Q: The site on SAP18, a histone deacetylase complex subunit, mixes exposed aromatic and aliphatic side chains with charged ones. How can an 85-residue minibinder cover the greasy parts while accommodating the charges?

The target is: MAEAARRQGGGRPLPPPPRGVNQQPPRPKPEPVDREKTCPLLLRVFTKSGGHHTSEDYAVRGKEPKDEVQIYTWKDASLRELTDLVKEVSVAARRRNARLSFAFVYPNNKGGYNVREVGETMAYPNRKQPDDSKTLSELPFEIGDYLDVAIY

The starting binder is: MVKIKDLEKLKEKLINANIKSKKSKIMLVAMVRMIIQMLKKGSGEISKKKYYELLEEWAPQVEKQQKDFHPDAEVKFDKEYLKIN

Computed backbone of the complex, before any changes:
């Protein structure tokens, strides 16, 4: 009779509230990148003032938006680092108050592409911004994805 | 030693160069930009020996990535354009 007195697995602490609490381990830990020993990956970057391109803008291969920039970088590149690279090639991104919204462009299951926003930076921050330290390896980036950058 | 200033000058030279293939020119400029990016996160310089070793190791991989995106493009990684004097 004594063994039935225990509280069983139903006595576990209540699950945390689902809102605003990240209890899932959704991302594998990024591997360190030794940039001197690792060939960088090619990243196609498309910029647009005032908003992101749409899925329809990417619908036909070879007919992507014309303001493409090509960057070689590594998976440990942060959005801050990518912002600095975009500023080298875009006059709009060098405006003092410019804000950059980053989106990944990737295949959908219908033969087209999705555009998914992943973070935002300031061109010239006064203080560290929340998304500055997010890296490609921490974000849902896959090799072969394009980068769509809305510049406000 | 190769410093960020040397690579910035090389980048300007490449942008102004009369390189026949525009896609090859874009690739070479992007490569120099990437090496500048690498040096900014490190000591700000590398030896000439290490610089040329990186170019040798990366050239075929960089070409392959370009051809994977643009299979019909005539793209060639010509290391002669990337010499540092």
């Amino acid at each position: 009779m004594a063994e039935a007195a225990r509280r069983q697995g139903g006595g576990r602490p209540l699950p945390p509230p689902p809102r605003g609490v990240n209890q899932q381990p959704p991302r594998p830990k990024p591997e360190p990148v030794d940039r001197e020993k690792t060939c960088p990956l090619l990243l196609r970057v498309f910029t647009k003032s005032g908003g992101h391109h749409t899925s329809e803008d990417y619908a036909v291969r070879g007919k992507e938006p014309k303001d493409e920039v090509q960057i070689y970088t590594w998976k440990d590149a942060s959005l801050r680092e990518l912002t600095d690279l975009v500023k080298e090639v875009s006059v709009a991104a060098r405006r003092r108050n410019a804000r950059l919204s980053f989106a990944f462009v990737y295949p959908n299951n219908k033969g087209g592409y999705n555009v998914r926003e992943v973070g935002e930076t300031m061109a010239y921050p006064n203080r560290k911004q929340p998304d500055d330290s997010k890296t490609l390896s921490e974000l849902p980036f896959e090799i072969g994805d394009y980068l769509d950058v809305a510049i406000y | 030693m190769v410093k960020i200033k040397d690579l910035e000058k090389l980048k300007e030279k490449l942008i102004n160069a009369n390189i026949k293939s525009k896609k090859s020119k874009i690739m070479l400029v992007a490569m120099v930009r990437m090496i500048i990016q690498m040096l900014k996160k490190g000591s700000g310089e590398i030896s000439k020996k290490k610089y040329y070793e990186l170019l040798e190791e990366w050239a075929p991989q960089v070409e392959k990535q370009q051809k994977d995106f643009h299979p019909d493009a005539e793209v060639k990684f010509d290391k002669e354009y990337l010499k540092i004097n």

A: Mutating the binder and comparing each variant with the running best offers clues. All structures and binding outcomes here are computed predictions, not measurements.

Q: Does W58Y/A73S reduce affinity?

A: Yes, it is predicted to. On binder helix 3, Tyr58 keeps tryptophan's packing against the target's Thr38–Pro40 loop and adds backbone hydrogen bonds, but binder Met38 loses target Trp74. Binder loop position 73 makes no lasting contact either way.

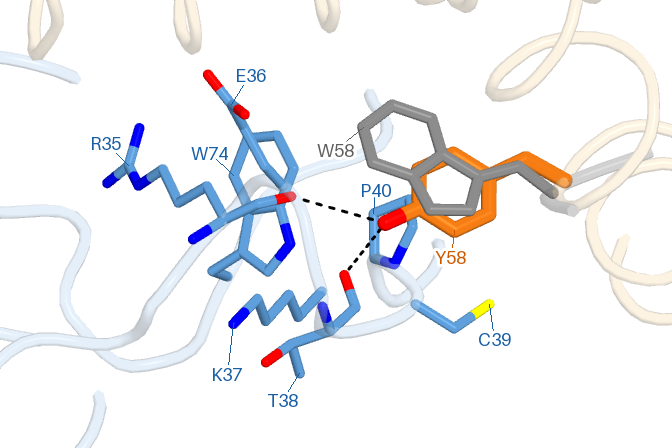
W58Y beside target Arg35–Pro40 and Trp74, with the old side chain gray, the new orange and target residues blue. In every panel, a dashed line is a polar contact in that particular model; a bond that most other predictions lack is treated as absent in the text.

Q: What is the expected effect of I26T/K41D?

A: Essentially none, so the start remains the running best. On binder helix 2, Asp41 replaces lysine's like-charge pairing with target Arg35 by a salt bridge, but sits near target Glu81, perhaps trading one repulsion for another. Binder Thr26 settles against target Gln70.

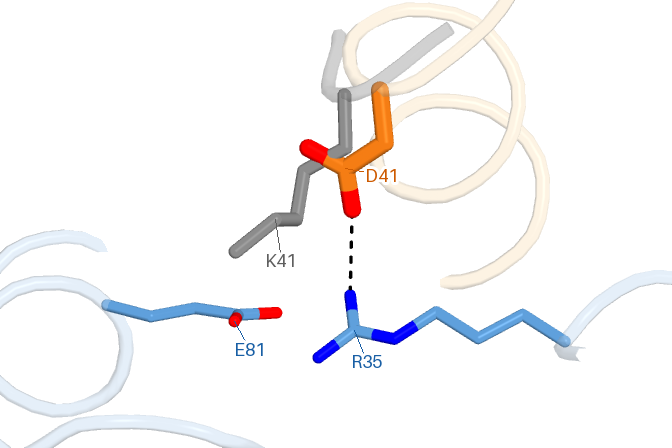
K41D with target Arg35 and Glu81.

Q: Does M31F/Q66M push affinity up or down?

A: Far up, by prediction, making this the running best. Binder Gln66 hydrogen-bonds to target Gln70 and Tyr72; methionine instead packs against both and Leu42, suggesting these strands suit a nonpolar partner. Binder Phe31 only grazes target Tyr72, though neither mutation can take sole credit.

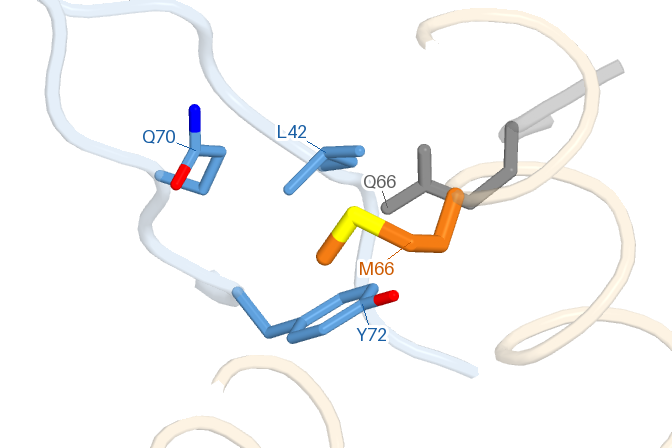
Q66M with target Leu42, Gln70 and Tyr72.

Q: R33H/Q37K: gain, loss or wash?

A: A predicted loss. Binder Arg33 lies against target Leu85 and salt-bridges Glu88 on the same helix; histidine offers only a hydrogen bond. Binder Lys37 pairs with that glutamate but gives up glutamine's hydrogen bonds to target Thr73 and Glu81, while binder Lys11 loses its salt bridge.

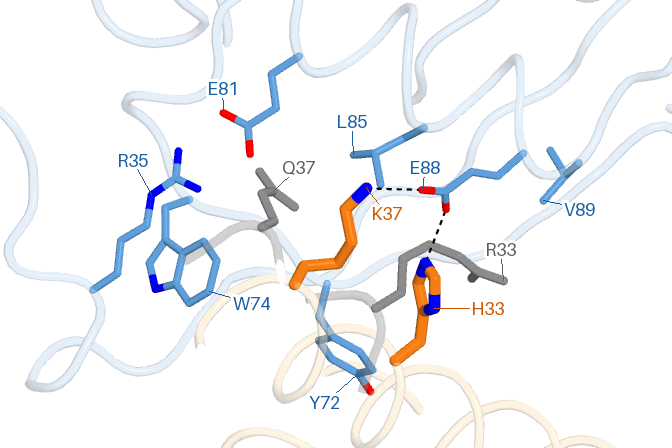
R33H/Q37K with target Glu81, Leu85 and Glu88.

Q: Does M34Q/W58F weaken binding?

A: Yes, sharply, in the model. Binder Gln34 retains target Tyr72 and Trp74 but loses methionine's contact with Pro40, and binder Phe58 misses target Glu36 and Trp74. Both plausibly thin the cover over this hydrophobic patch.

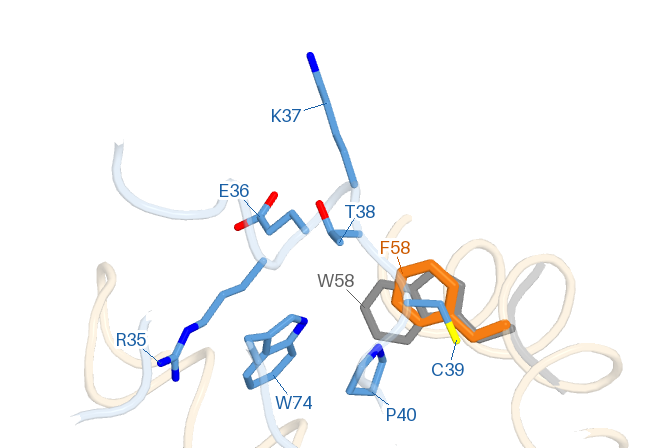
W58F with target Arg35–Pro40 and Trp74.

Q: Briefly, what should A59G/Q61E do?

A: It is expected to enhance binding, and becomes the running best. The contacts don't explain why: on binder helix 3, position 59 has no stable target partner, and Glu61 rests against target Cys39 just as glutamine does.

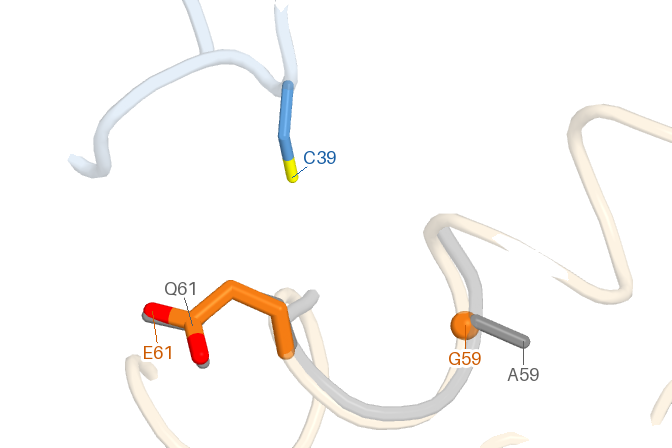
A59G/Q61E with target Cys39.

Q: Which way does R33N/V62Y move affinity?

A: Far down, as modelled. Binder Asn33 loses the salt bridge to target Glu88. Binder Tyr62 keeps valine's contacts with target Tyr72 and adds Cys39 and Pro40, but other contacts with that loop disappear, possibly through crowding.

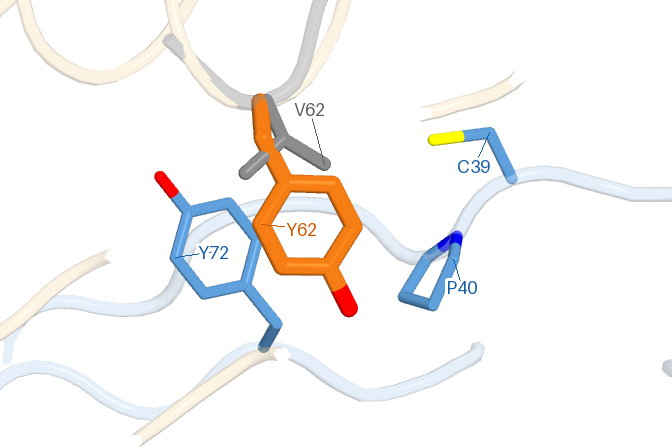
V62Y with target Cys39, Pro40 and Tyr72.

Q: Is M38Y/W58N a gain, a loss or a wash?

A: A large predicted loss. Binder Tyr38 preserves methionine's packing and adds a hydrogen bond to target Glu36. Binder Asn58, however, covers only target Cys39 and Pro40, whereas tryptophan's broad ring also spans Glu36, Thr38 and Trp74.

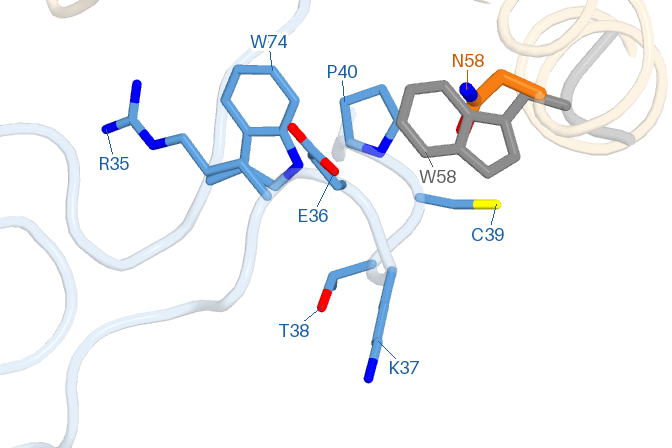
W58N with target Arg35–Pro40 and Trp74.

Q: Does I26V/F31H lower affinity?

A: Yes, predicted affinity falls. Binder Val26 meets target Gln70 more fully, and binder His31, like phenylalanine, only brushes target Tyr72. Binder Lys50 and Trp58 lose contact with target Glu36, so the cost may be indirect.

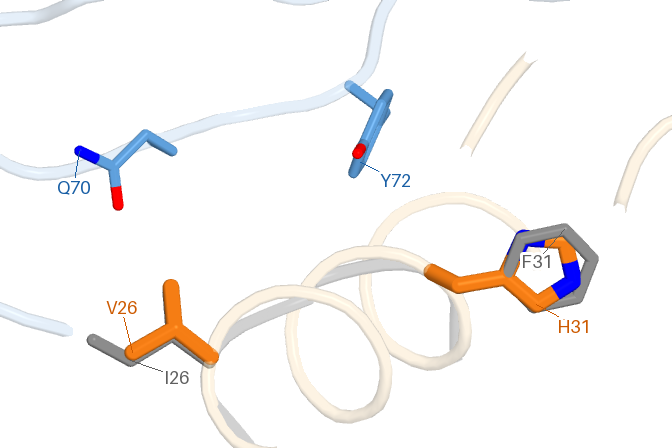
I26V/F31H with target Gln70 and Tyr72.

Q: What effect is expected from I46H/V62F?

A: Binding is expected to diminish greatly. The variant cannot be placed reliably on the target, so its contacts are unknown. Binder Ile46 is a loop residue without a steady target partner, while binder Val62 sits against target Tyr72, where phenylalanine may not fit.

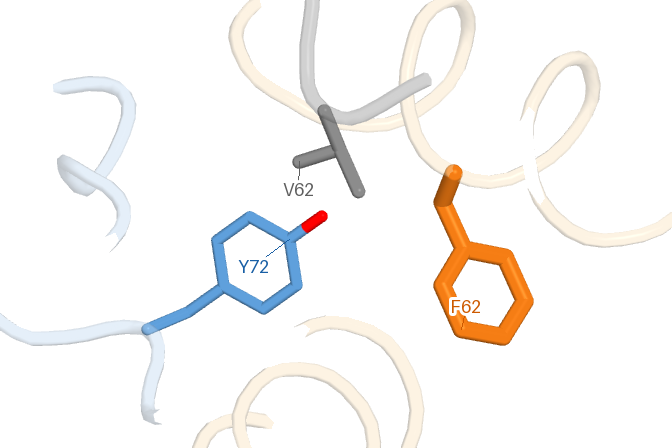
V62F near target Tyr72, with the variant laid onto the earlier design's pose.

Q: Does K23R/I26A send affinity up or down?

A: Neither, it seems from the prediction, and the running best stands. Binder Arg23 gains a hydrogen bond to target Gln70, which binder Ala26, like isoleucine, merely skims. Such a bond may gain little over bonding to water.

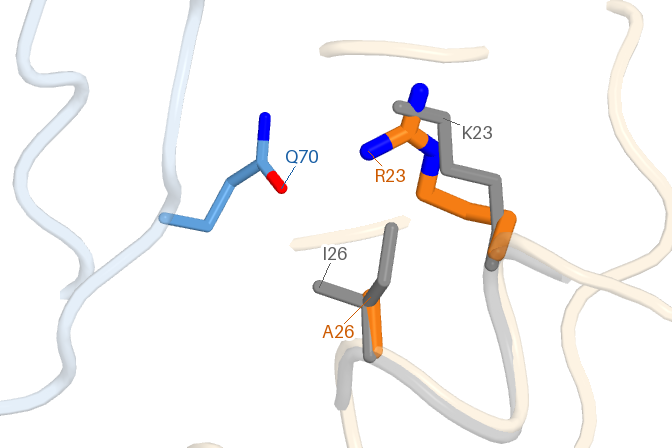
K23R/I26A with target Gln70.

Q: Gain, loss or wash for Q37R/L55I?

A: A computed loss. Binder Arg37 adds a salt bridge to target Glu81 and hydrogen bonds to Tyr72 and Thr73, but approaches target Arg35, where repulsion may offset them. Binder position 55 stays off the interface, while binder Trp58 loses target Trp74.

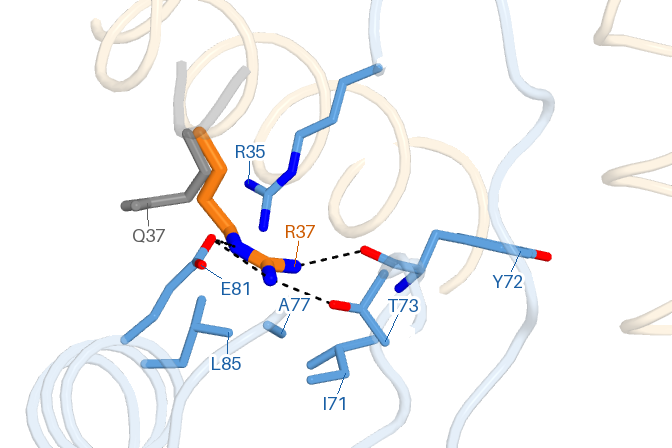
Q37R with target Arg35, Tyr72, Thr73 and Glu81.

Q: Does Q37R/F69L reduce affinity?

A: Yes, the predicted drop is large. Binder Arg37 again nears target Arg35. Binder Leu69 keeps phenylalanine's target partners, Leu42 and Arg44, and adds Gln70, so the contacts don't readily explain the steeper fall.

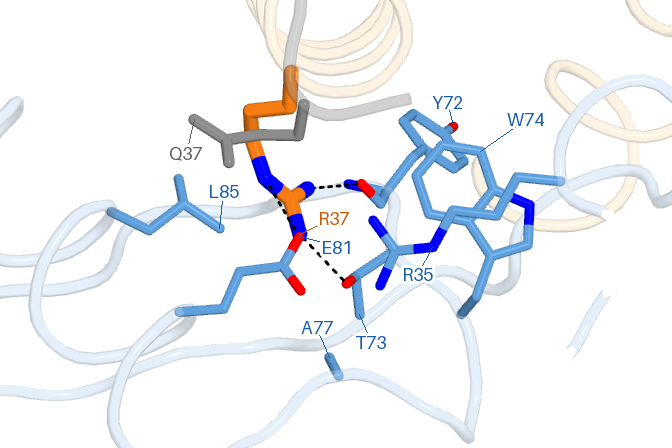
Q37R with target Arg35, Thr73, Glu81 and Leu85.

Q: How should I26H/V62W affect binding?

A: It is expected to weaken it greatly. Binder His26 hydrogen-bonds to target Gln70's backbone and touches Val89. Binder Trp62 keeps valine's hold on target Tyr72 and reaches Pro40, but binder Met34, Met38 and Trp58 each lose a contact, again suggesting crowding.

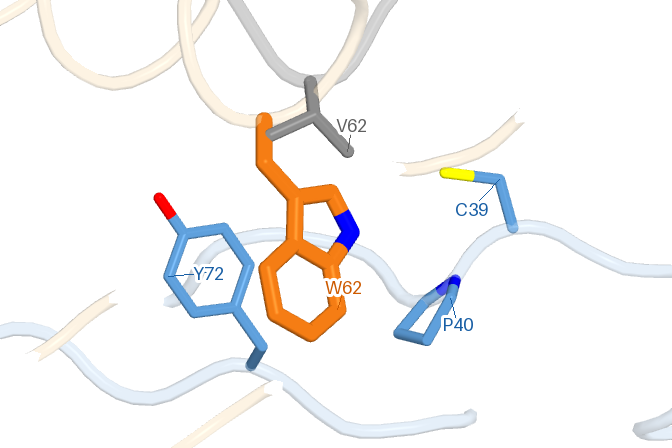
V62W with target Cys39, Pro40 and Tyr72.

Q: Does M34E/F69D move affinity up or down?

A: Far down, by prediction. Binder Glu34 loses methionine's contact with target Pro40 and puts charge on the aromatic patch near target Glu81. Binder Asp69 salt-bridges target Arg44 but neighbors target Glu68. Repulsion and the cost of shedding water could hurt at both positions.

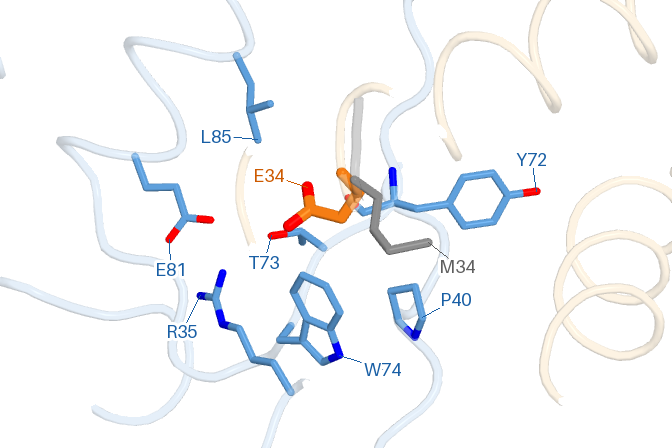
M34E with target Pro40, Tyr72, Trp74 and Glu81.

Q: R33L/E61D: gain, loss or wash?

A: A large modelled loss. Binder Leu33 still touches target Glu88 but cannot form arginine's salt bridge, and loses target Leu85. Binder Asp61 keeps target Cys39, so position 33 is the likelier cause.

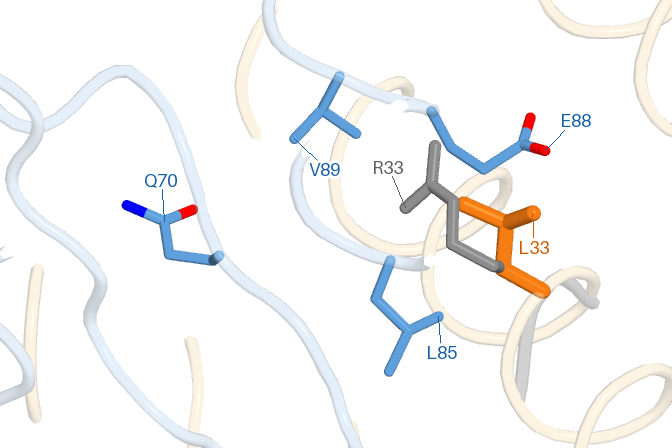
R33L with target Leu85 and Glu88.

Q: Does K23M/F69A reduce affinity?

A: No, it is predicted to raise it, giving a new running best. Binder Met23, like lysine, hardly reaches target Gln70. Binder Ala69 keeps target Arg44 but releases Leu42, while binder His70 gains a hydrogen bond to target Glu68. The smaller side chain may allow that, though the mutations' effects aren't separated.

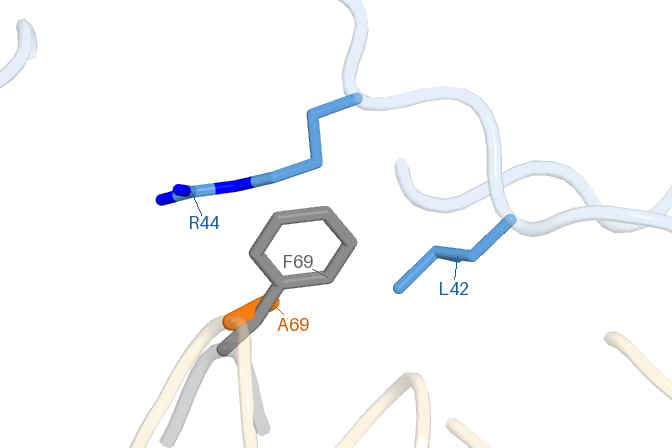
F69A with target Leu42 and Arg44.

Q: Which design is best overall?

A: The one carrying K23M/M31F/A59G/Q61E/Q66M/F69A, with a confidently modelled interface and far better predicted binding than the start: MVKIKDLEKLKEKLINANIKSKMSKIMLVAFVRMIIQMLKKGSGEISKKKYYELLEEWGPEVEKQMKDAHPDAEVKFDKEYLKIN

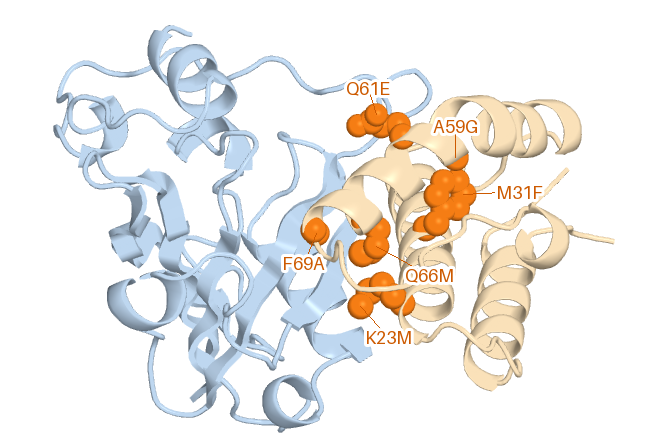
The final complex, target pale blue and binder pale orange, with side chains that differ from the start as orange spheres.

Q: What does this target want from a binder?

A: The predictions favor nonpolar cover from binder Met34, Met38, Trp58 and Met66 over target Pro40, Leu42, Tyr72 and Trp74, with the binder's compact Val62 among them. Around that core, they favor binder Arg33 pairing with target Glu88, neutral binder Gln37 bonding to target Thr73 and Glu81, and binder Gln65 bonding to the target backbone. Alanine suffices at binder position 69.

Because the mutations come in pairs, single-position lessons are inferences. Still, the predictions argue against aromatics at binder position 62, smaller residues at 58, polar ones at 34, positive charge at 37, and replacing Arg33.